The target was a TonB C-terminal domain-containing protein from a Gemmatimonadales bacterium, possibly just one domain of it: MGPGSGRGAGEGGAIRPPELRDLAFPFDNPPKELRGASLDVTFWVRMDGRVERYRVQPQITDRGYARKFDEVIRAFRFTPARAPDGSRIAGTTTVTFTLPGKRSS

The starting design was a 91-residue minibinder: NDKKLSKKVRRLLREKVRALVRAVREGKSPEEVKAIAREIIRLILENELYGSAMFYVQILMNQLLQSNNREKMLRLAERAEKKVEEYLAKQ

Predicted structure:
Amino acid sequence: MGPGSGRGAGEGGAIRPPELRDLAFPFDNPPKELRGASLDVTFWVRMDGRVERYRVQPQITDRGYARKFDEVIRAFRFTPARAPDGSRIAGTTTVTFTLPGKRSS
Amino acid sequence: NDKKLSKKVRRLLREKVRALVRAVREGKSPEEVKAIAREIIRLILENELYGSAMFYVQILMNQLLQSNNREKMLRLAERAEKKVEEYLAKQ
């Protein structure tokens, strides 16, 4: 613990989940039924910050778009989860976003 | 070729993300901070800002809406401000 810091006194802290790093690629225009849809994507993130697997709700049933979505999603990069001692571990996080194409009046 | 962003939208986006960071730093209530985050999302969606930069900002704002941790909310707000400034510098 450095001078002027009291933060170290409570290091029984929880696991720090993965956090999304910057995005390189946008999503393509979704099919009509998914335009402006809000999606919850749960990521299983490896210790190196790469996507191991994911689950999307609601499910994407359009096969062509699901393929495009998969390509973008697997390009996401995260900071790894951190154990209470600060070491990198695999972890999960859920990200919410709205797909392109929605217009608000 | 990318669409040009109007001066009004550029100004509002910059103003709101700066207000967001300020609100967190000044210790405003979570509800006050989240109201600003919702305004930023609204601006992004209403103006169809679908490039990767603003999509990332949208994600950060949604994560802020799901948090009650002031330190996490500050990190998210500061990342959003940085990304918005970078985005606007390229416009």
């Amino acid at each position: 613990m450095g001078p002027g810091s009291g933060r170290g006194a409570g290091e029984g802290g929880a696991i720090r989940p993965p956090e999304l790093r910057d995005l390189a690629f946008p999503f393509d225009n979704p099919p009509k039924e998914l335009r402006g849809a809000s999606l919850d994507v749960t990521f299983w993130v490896r210790m190196d910050g790469r996507v191991e697997r994911y689950r999307v709700q609601p499910q994407i049933t359009d096969r062509g778009y699901a393929r495009k979505f998969d390509e973008v999603i697997r390009a996401f990069r995260f900071t790894p989860a951190r154990a209470p001692d600060g070491s990198r571990i695999a972890g999960t996080t859920t990200v919410t976003f709205t797909l392109p194409g929605k217009r608000s009046s | 070729n990318d669409k040009k962003l109007s001066k009004k939208v550029r100004r509002l986006l910059r103003e709101k993300v700066r207000a967001l960071v300020r609100a967190v730093r000044e210790g405003k209530s979570p509800e006050e901070v989240k109201a600003i985050a919702r305004e930023i999302i609204r601006l992004i969606l209403e103006n169809e800002l679908y490039g990767s930069a603003m999509f990332y900002v949208q994600i950060l704002m949604n994560q802020l809406l799901q948090s009650n941790n002031r330190e996490k909310m500050l990190r998210l707000a500061e990342r959003a401000e940085k990304k918005v400034e970078e985005y606007l510098a390229k416009q």

The site combined a target strand around Val95 to Thr98 with a loop stretch from Glu19 to Phe27. The binder's third helix lay against both, placing Phe55, Tyr56 and Ile59 among the target's hydrophobic side chains, while its Gln58 and Asn62 hydrogen-bonded to the strand's backbone. Charged residues on the binder's fourth helix faced target Glu19 and Asp22. All structures and binding outcomes here were computed, and none was measured.

Trial 1 changed the binder's glutamine 58 to leucine and arginine 75 to lysine, and was strongly disfavored by the calculation. No reliable binding pose emerged. Gln58 had hydrogen-bonded to the backbone and side chain of target Thr98, which a leucine side chain cannot do. That was a plausible cause, though shortening Arg75 might also have disturbed its salt bridge with target Glu19.

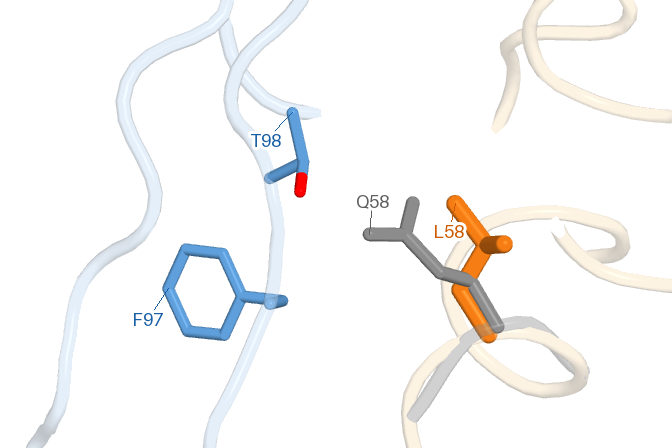
Glutamine 58 to leucine, laid onto the earlier pose near target Phe97 and Thr98, with the old side chain gray, the new one orange and target residues blue. Here and below, any dashes link polar atoms that lie close in one sampled model; a bond that most other predictions lack is treated as absent in the text.

Trial 2 swapped tyrosine 56 to arginine and asparagine 62 to glutamine, giving a much poorer predicted binder that could not be confidently placed. Tyr56 had rested along target Leu20 to Leu23 and hydrogen-bonded to the Leu20 backbone, while Asn62 had bonded to the backbone of target Thr96. Either losing the ring or lengthening the amide side chain could have spoiled the fit.

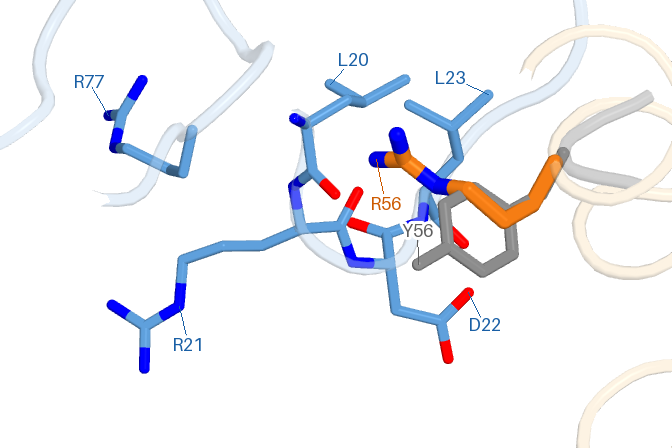
Tyrosine 56 to arginine, laid onto the earlier pose beside target Leu20 to Leu23 and Arg77.

In trial 3, glutamine 58 to leucine with isoleucine 59 to valine was predicted to be very damaging, and the pose was uncertain. Ile59 had nestled among target Leu20, Phe76, Val95 and Phe97, a space valine would fill less fully. The swap shared with trial 1 cast suspicion on Leu58, without isolating it.

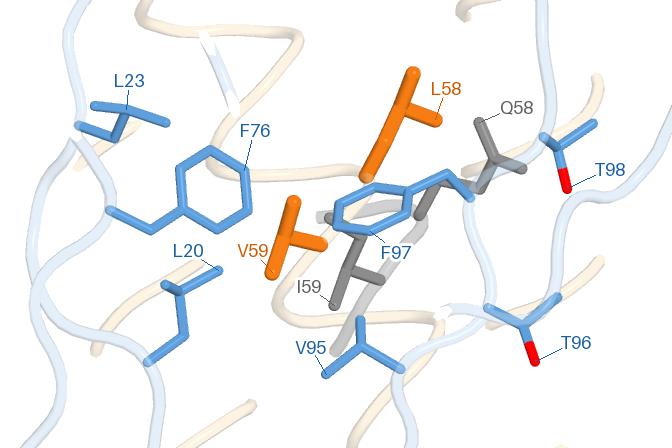
Isoleucine 59 to valine and glutamine 58 to leucine, with target Leu20, Phe76 and Val95 to Thr98.

Trial 4, asparagine 69 to aspartate, was predicted to be tolerated but brought no gain, so the starting design remained the running best. Neither residue made lasting contact with the target from this binder loop, which probably explained why the new charge mattered little.

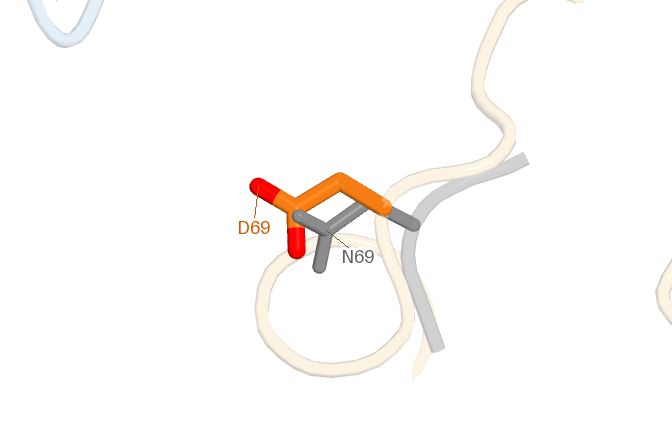
Asparagine 69 to aspartate, with no target residue near enough to draw.

Trial 5 combined phenylalanine 55 to methionine with glutamine 58 to asparagine and was predicted to bind far more weakly, with no dependable pose. Phe55 had sat against target Phe27 and Phe97. Methionine is hydrophobic but more flexible, and asparagine keeps the amide but might fall short of target Thr98. The two effects could not be separated.

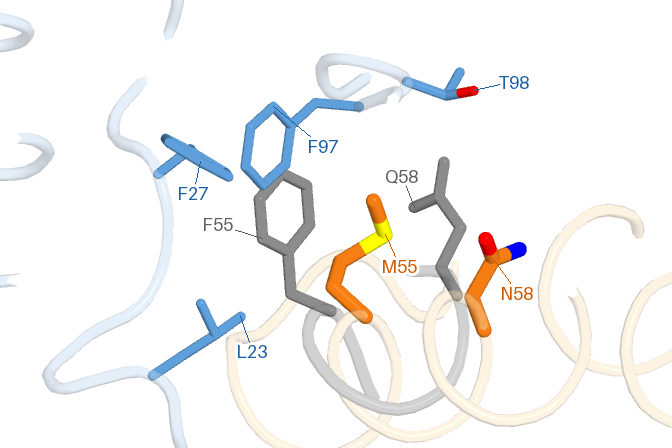
Phenylalanine 55 to methionine and glutamine 58 to asparagine, near target Leu23, Phe27, Phe97 and Thr98.

Arginine 75 to tyrosine, in trial 6, produced a far poorer predicted binder whose placement was unresolved. Although Arg75 had been near the similarly charged target Arg16, it had also paired with target Glu19. Neutral tyrosine cannot form that salt bridge, and its ring may have fitted badly.

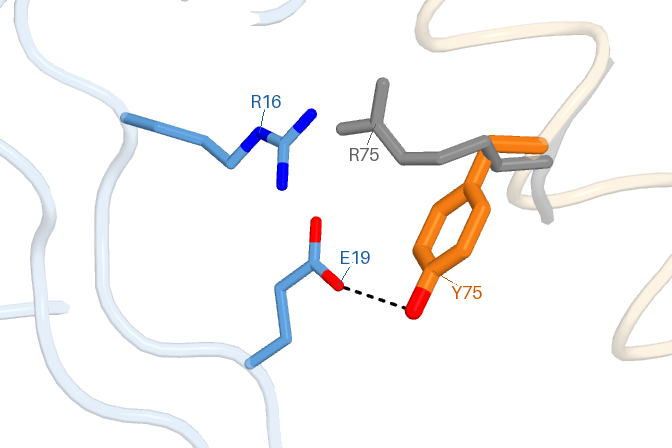
Arginine 75 to tyrosine, beside target Arg16 and Glu19.

Trial 7 changed phenylalanine 55 to aspartate, which the calculation heavily disfavored. No convincing complex formed. A short carboxylate would be costly to strip of water between target Phe27 and Phe97, and would replace little of the ring's hydrophobic contact.

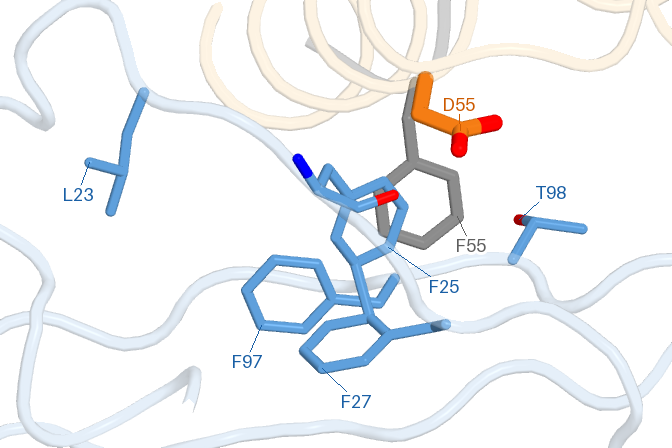
Phenylalanine 55 to aspartate, among target Leu23, Phe25, Phe27 and Phe97.

Trial 8 paired phenylalanine 55 to tyrosine with arginine 79 to asparagine, and was predicted to be severely damaging, again without a trustworthy pose. The first swap brought a hydroxyl toward the target's hydrophobic patch, and the second removed a charge that had paired with target Glu19. Either could have been responsible.

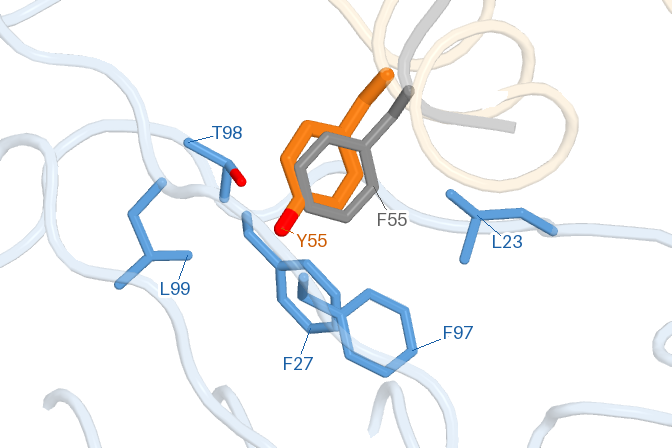
Phenylalanine 55 to tyrosine, near target Leu23, Phe27, Phe97 and Leu99.

With tyrosine 56 to isoleucine, trial 9 was predicted to bind much more weakly. Isoleucine touched only target Asp22, giving up the hydrogen bond to Leu20 and the packing against Leu20, Arg21 and Leu23. Binder Ser52 also lost contact with target Pro26. Hydrophobicity alone seemed unable to replace tyrosine's reach and hydroxyl.

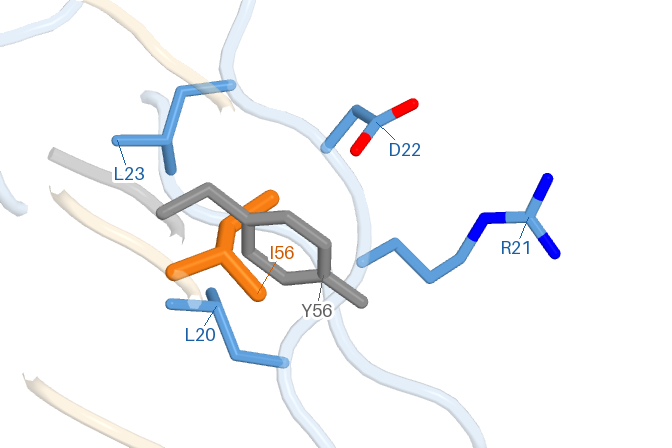
Tyrosine 56 to isoleucine, alongside target Leu20 to Leu23.

Trial 10 swapped isoleucine 44 to leucine and lysine 72 to tyrosine, giving a better predicted binder that became the running best. Tyr72 packed against target Glu19, where lysine had made no stable contact, while position 44 stayed off the interface. Binder Gln58 lost its packing against target Thr98. The new contact made Tyr72 the likelier contributor, but neither swap was tested alone.

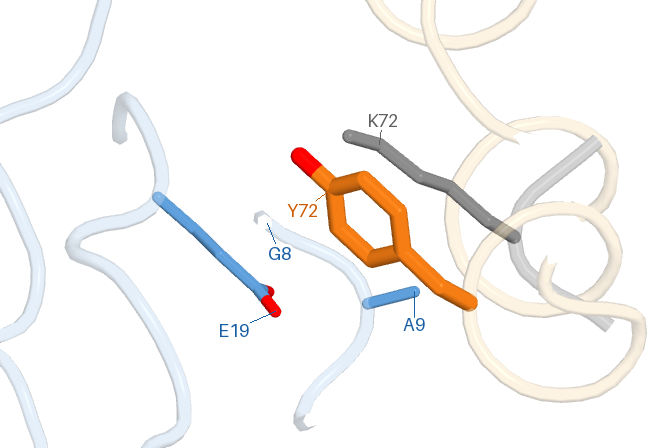
Lysine 72 to tyrosine, with target Gly8, Ala9 and Glu19.

Trial 11, tyrosine 50 to glutamate, was disfavored by the calculation. From its binder loop, tyrosine had covered target Leu99 and Pro100, whereas glutamate reached only Pro100. Binder Gln58 regained its packing against target Thr98, but this apparently did not offset the loss of a broad ring on a nonpolar surface.

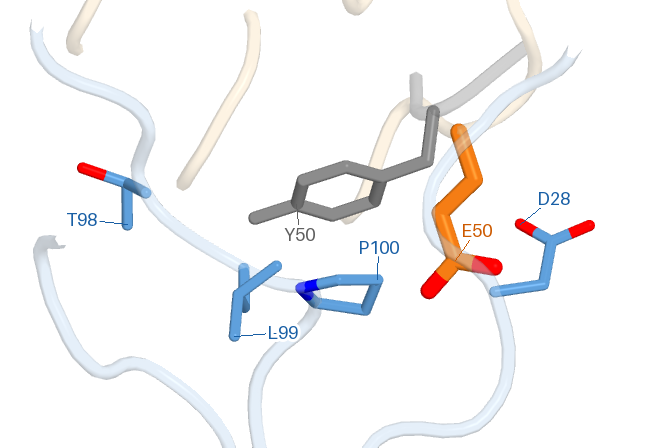
Tyrosine 50 to glutamate, near target Asp28 and Thr98 to Pro100.

In trial 12, glutamine 66 to arginine was predicted to be advantageous and was carried forward. Glutamine had no persistent partner, but the longer arginine lay against target Thr94 and hydrogen-bonded to Thr96. Binder Gln63 also gained a bond to the backbone of target Thr94. The third helix thus appeared to grip more of the strand.

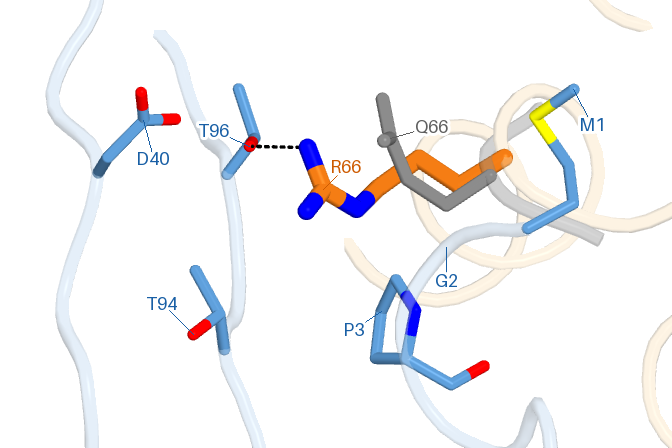
Glutamine 66 to arginine, with target Pro3, Asp40, Thr94 and Thr96.

Trial 13 changed phenylalanine 55 to leucine and was predicted to bind more tightly, becoming the running best. Leucine kept the same target partners, Leu23, Phe27 and Phe97, while binder Gln63 lost its new hydrogen bond. These contacts did not explain the gain; leucine's shape may simply have suited the hydrophobic patch better.

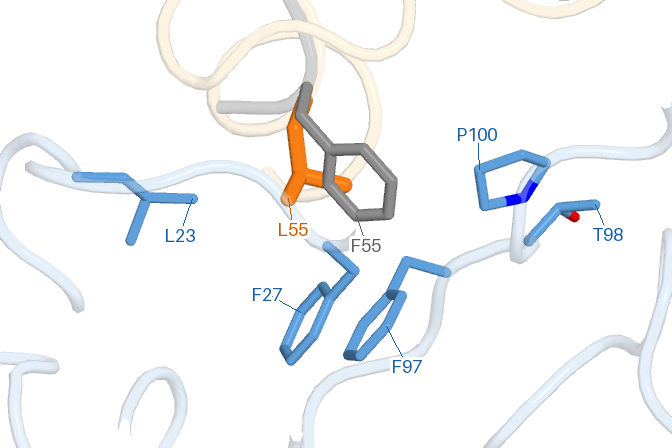
Phenylalanine 55 to leucine, among target Leu23, Phe27 and Phe97.

Trial 14 swapped arginine 66 to glutamine and tyrosine 72 to glutamate, yielding a poorer predicted binder. Position 66 lost its contacts with target Thr94 and Thr96, along with a salt bridge it had by then formed with Asp40. Glu72 put a negative charge beside target Glu19, and binder Ile59 lost touch with target Phe76. Both swaps plausibly contributed.

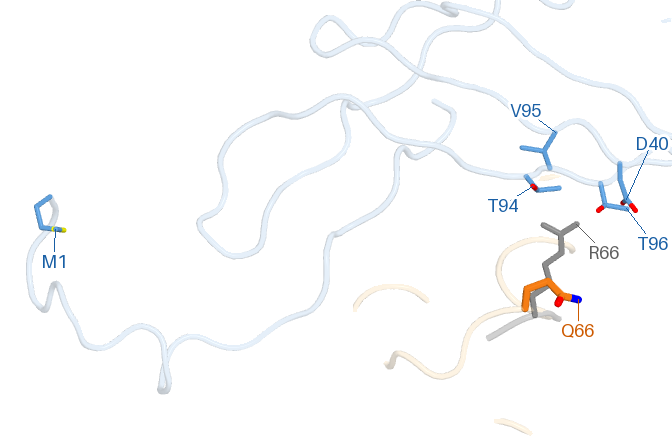
Arginine 66 to glutamine, near target Asp40 and Thr94 to Thr96.

Serine 52 to glutamate, in trial 15, left predicted binding essentially unchanged and was not kept. At the start of the third helix, glutamate retained serine's contacts with target Leu23, Phe25 and Pro26 and added Ala24. The extra contact may have been offset by placing a charge near nonpolar residues.

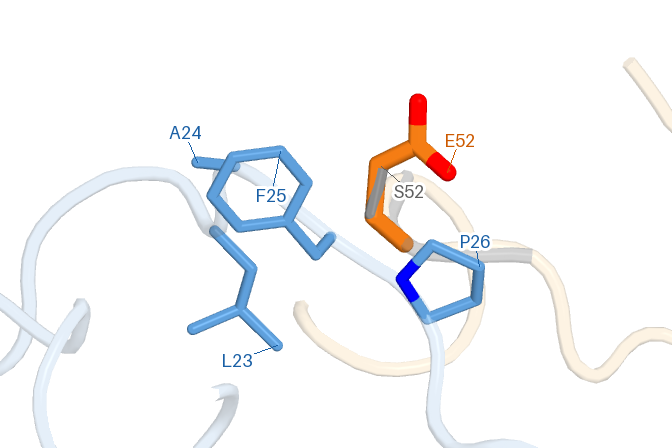
Serine 52 to glutamate, beside target Leu23 to Pro26.

Trial 16, arginine 79 to lysine, was predicted to be tolerated, without displacing the running best. Lysine preserved the salt bridge with target Glu19 and no longer sat close to target Arg16, while binder Lys83 gained packing against target Asp22. Either positive side chain seemed adequate here.

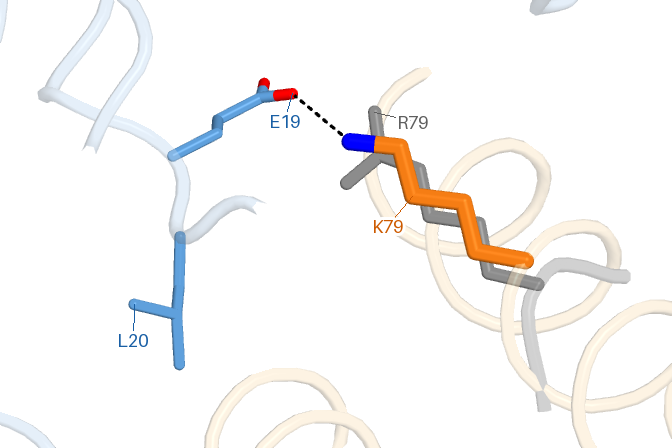
Arginine 79 to lysine, with target Glu19 and Leu20.

Trial 17 combined tyrosine 50 to phenylalanine with arginine 79 to leucine and was predicted to bind more weakly. Phenylalanine still covered target Leu99 and Pro100, but Leu79 had no lasting target contact. The missing salt bridge with target Glu19 was the likelier cause, although a role for tyrosine's hydroxyl was not excluded.

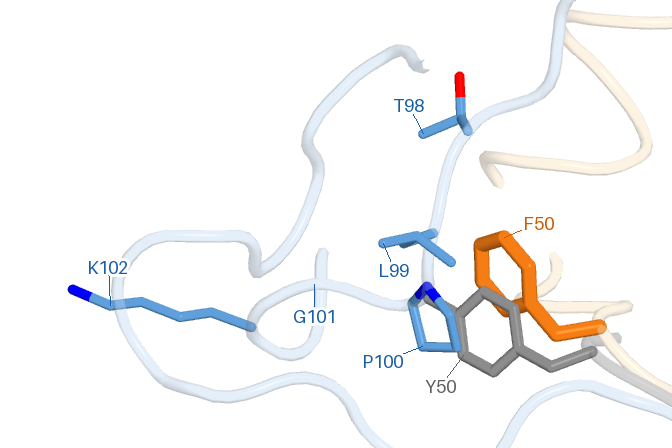
Tyrosine 50 to phenylalanine, alongside target Thr98 to Lys102.

In trial 18, leucine 64 to methionine was neutral in the calculation and was set aside. Although it belonged to the third helix, this position did not engage the target with either side chain, so a hydrophobic exchange probably had little to alter.

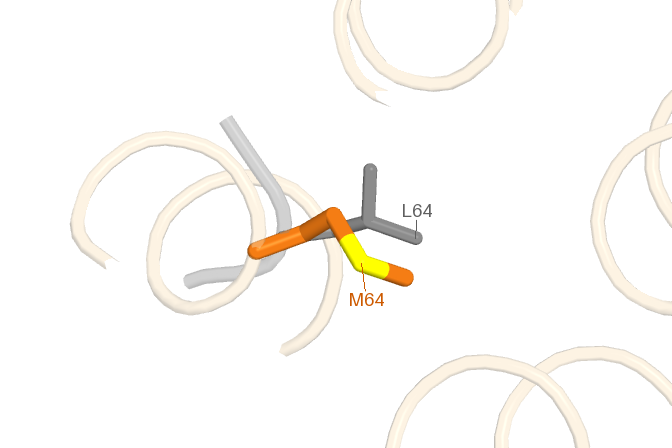
Leucine 64 to methionine, with no target residue close enough to show.

Trial 19 changed tyrosine 72 to phenylalanine and was predicted to bind about as tightly, so tyrosine stayed. The ring still rested on target Glu19, though binder Arg66 lost its packing against target Thr94. The hydroxyl at position 72 therefore appeared dispensable.

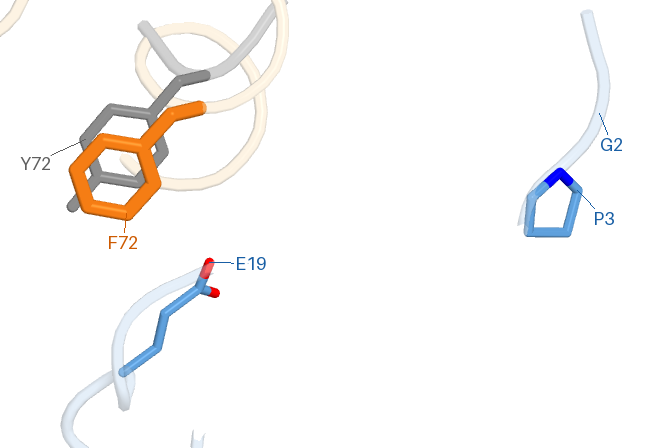
Tyrosine 72 to phenylalanine, near target Gly2, Pro3 and Glu19.

The overall best came from trial 13 and was a far better predicted binder than the start, with a confidently modelled interface. It carried isoleucine 44 to leucine, phenylalanine 55 to leucine, glutamine 66 to arginine and lysine 72 to tyrosine.

Its sequence was: NDKKLSKKVRRLLREKVRALVRAVREGKSPEEVKAIAREIIRLLLENELYGSAMLYVQILMNQLLRSNNREYMLRLAERAEKKVEEYLAKQ

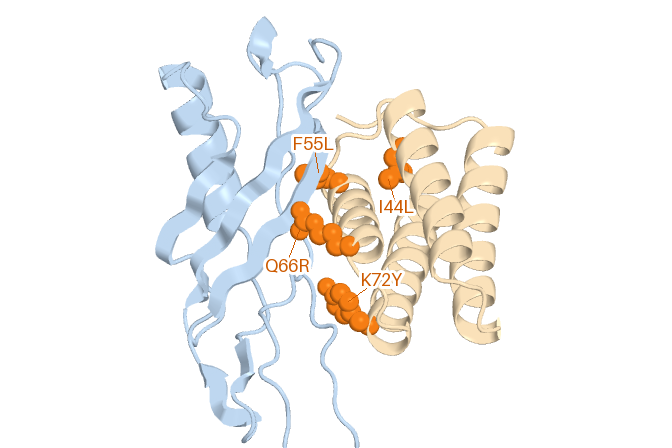
The whole final complex, with the target pale blue, the binder pale orange and side chains that differ from the start as orange spheres.

Against this target, the predictions favored a hydrophobic center on the binder's third helix, with Leu55 against target Leu23, Phe27 and Phe97, and Ile59 against target Leu20, Phe76, Val95 and Phe97. Leucine was preferred to phenylalanine at 55, and tyrosine to isoleucine at 56, where it both packed along the target loop and bonded to its backbone. Binder Gln58 and Asn62 hydrogen-bonded to the target strand; every variant altering them was strongly disfavored, though always with a second swap present. A long, positive Arg66 extended the interface to target Thr94 and Asp40.

Around that center, the predictions favored aromatic rings at binder position 50, over target Leu99 and Pro100, and at 72, over target Glu19. They also favored positive charge facing Glu19, from arginine at 75 and either arginine or lysine at 79, while the untested Lys83 paired with target Asp22. The changes to avoid were acidic residues at 50, 55 and probably 72, loss of Tyr56's reach, and removal of the fourth helix's charges near target Glu19. The swaps tried at binder positions 52, 64 and 69 made little predicted difference.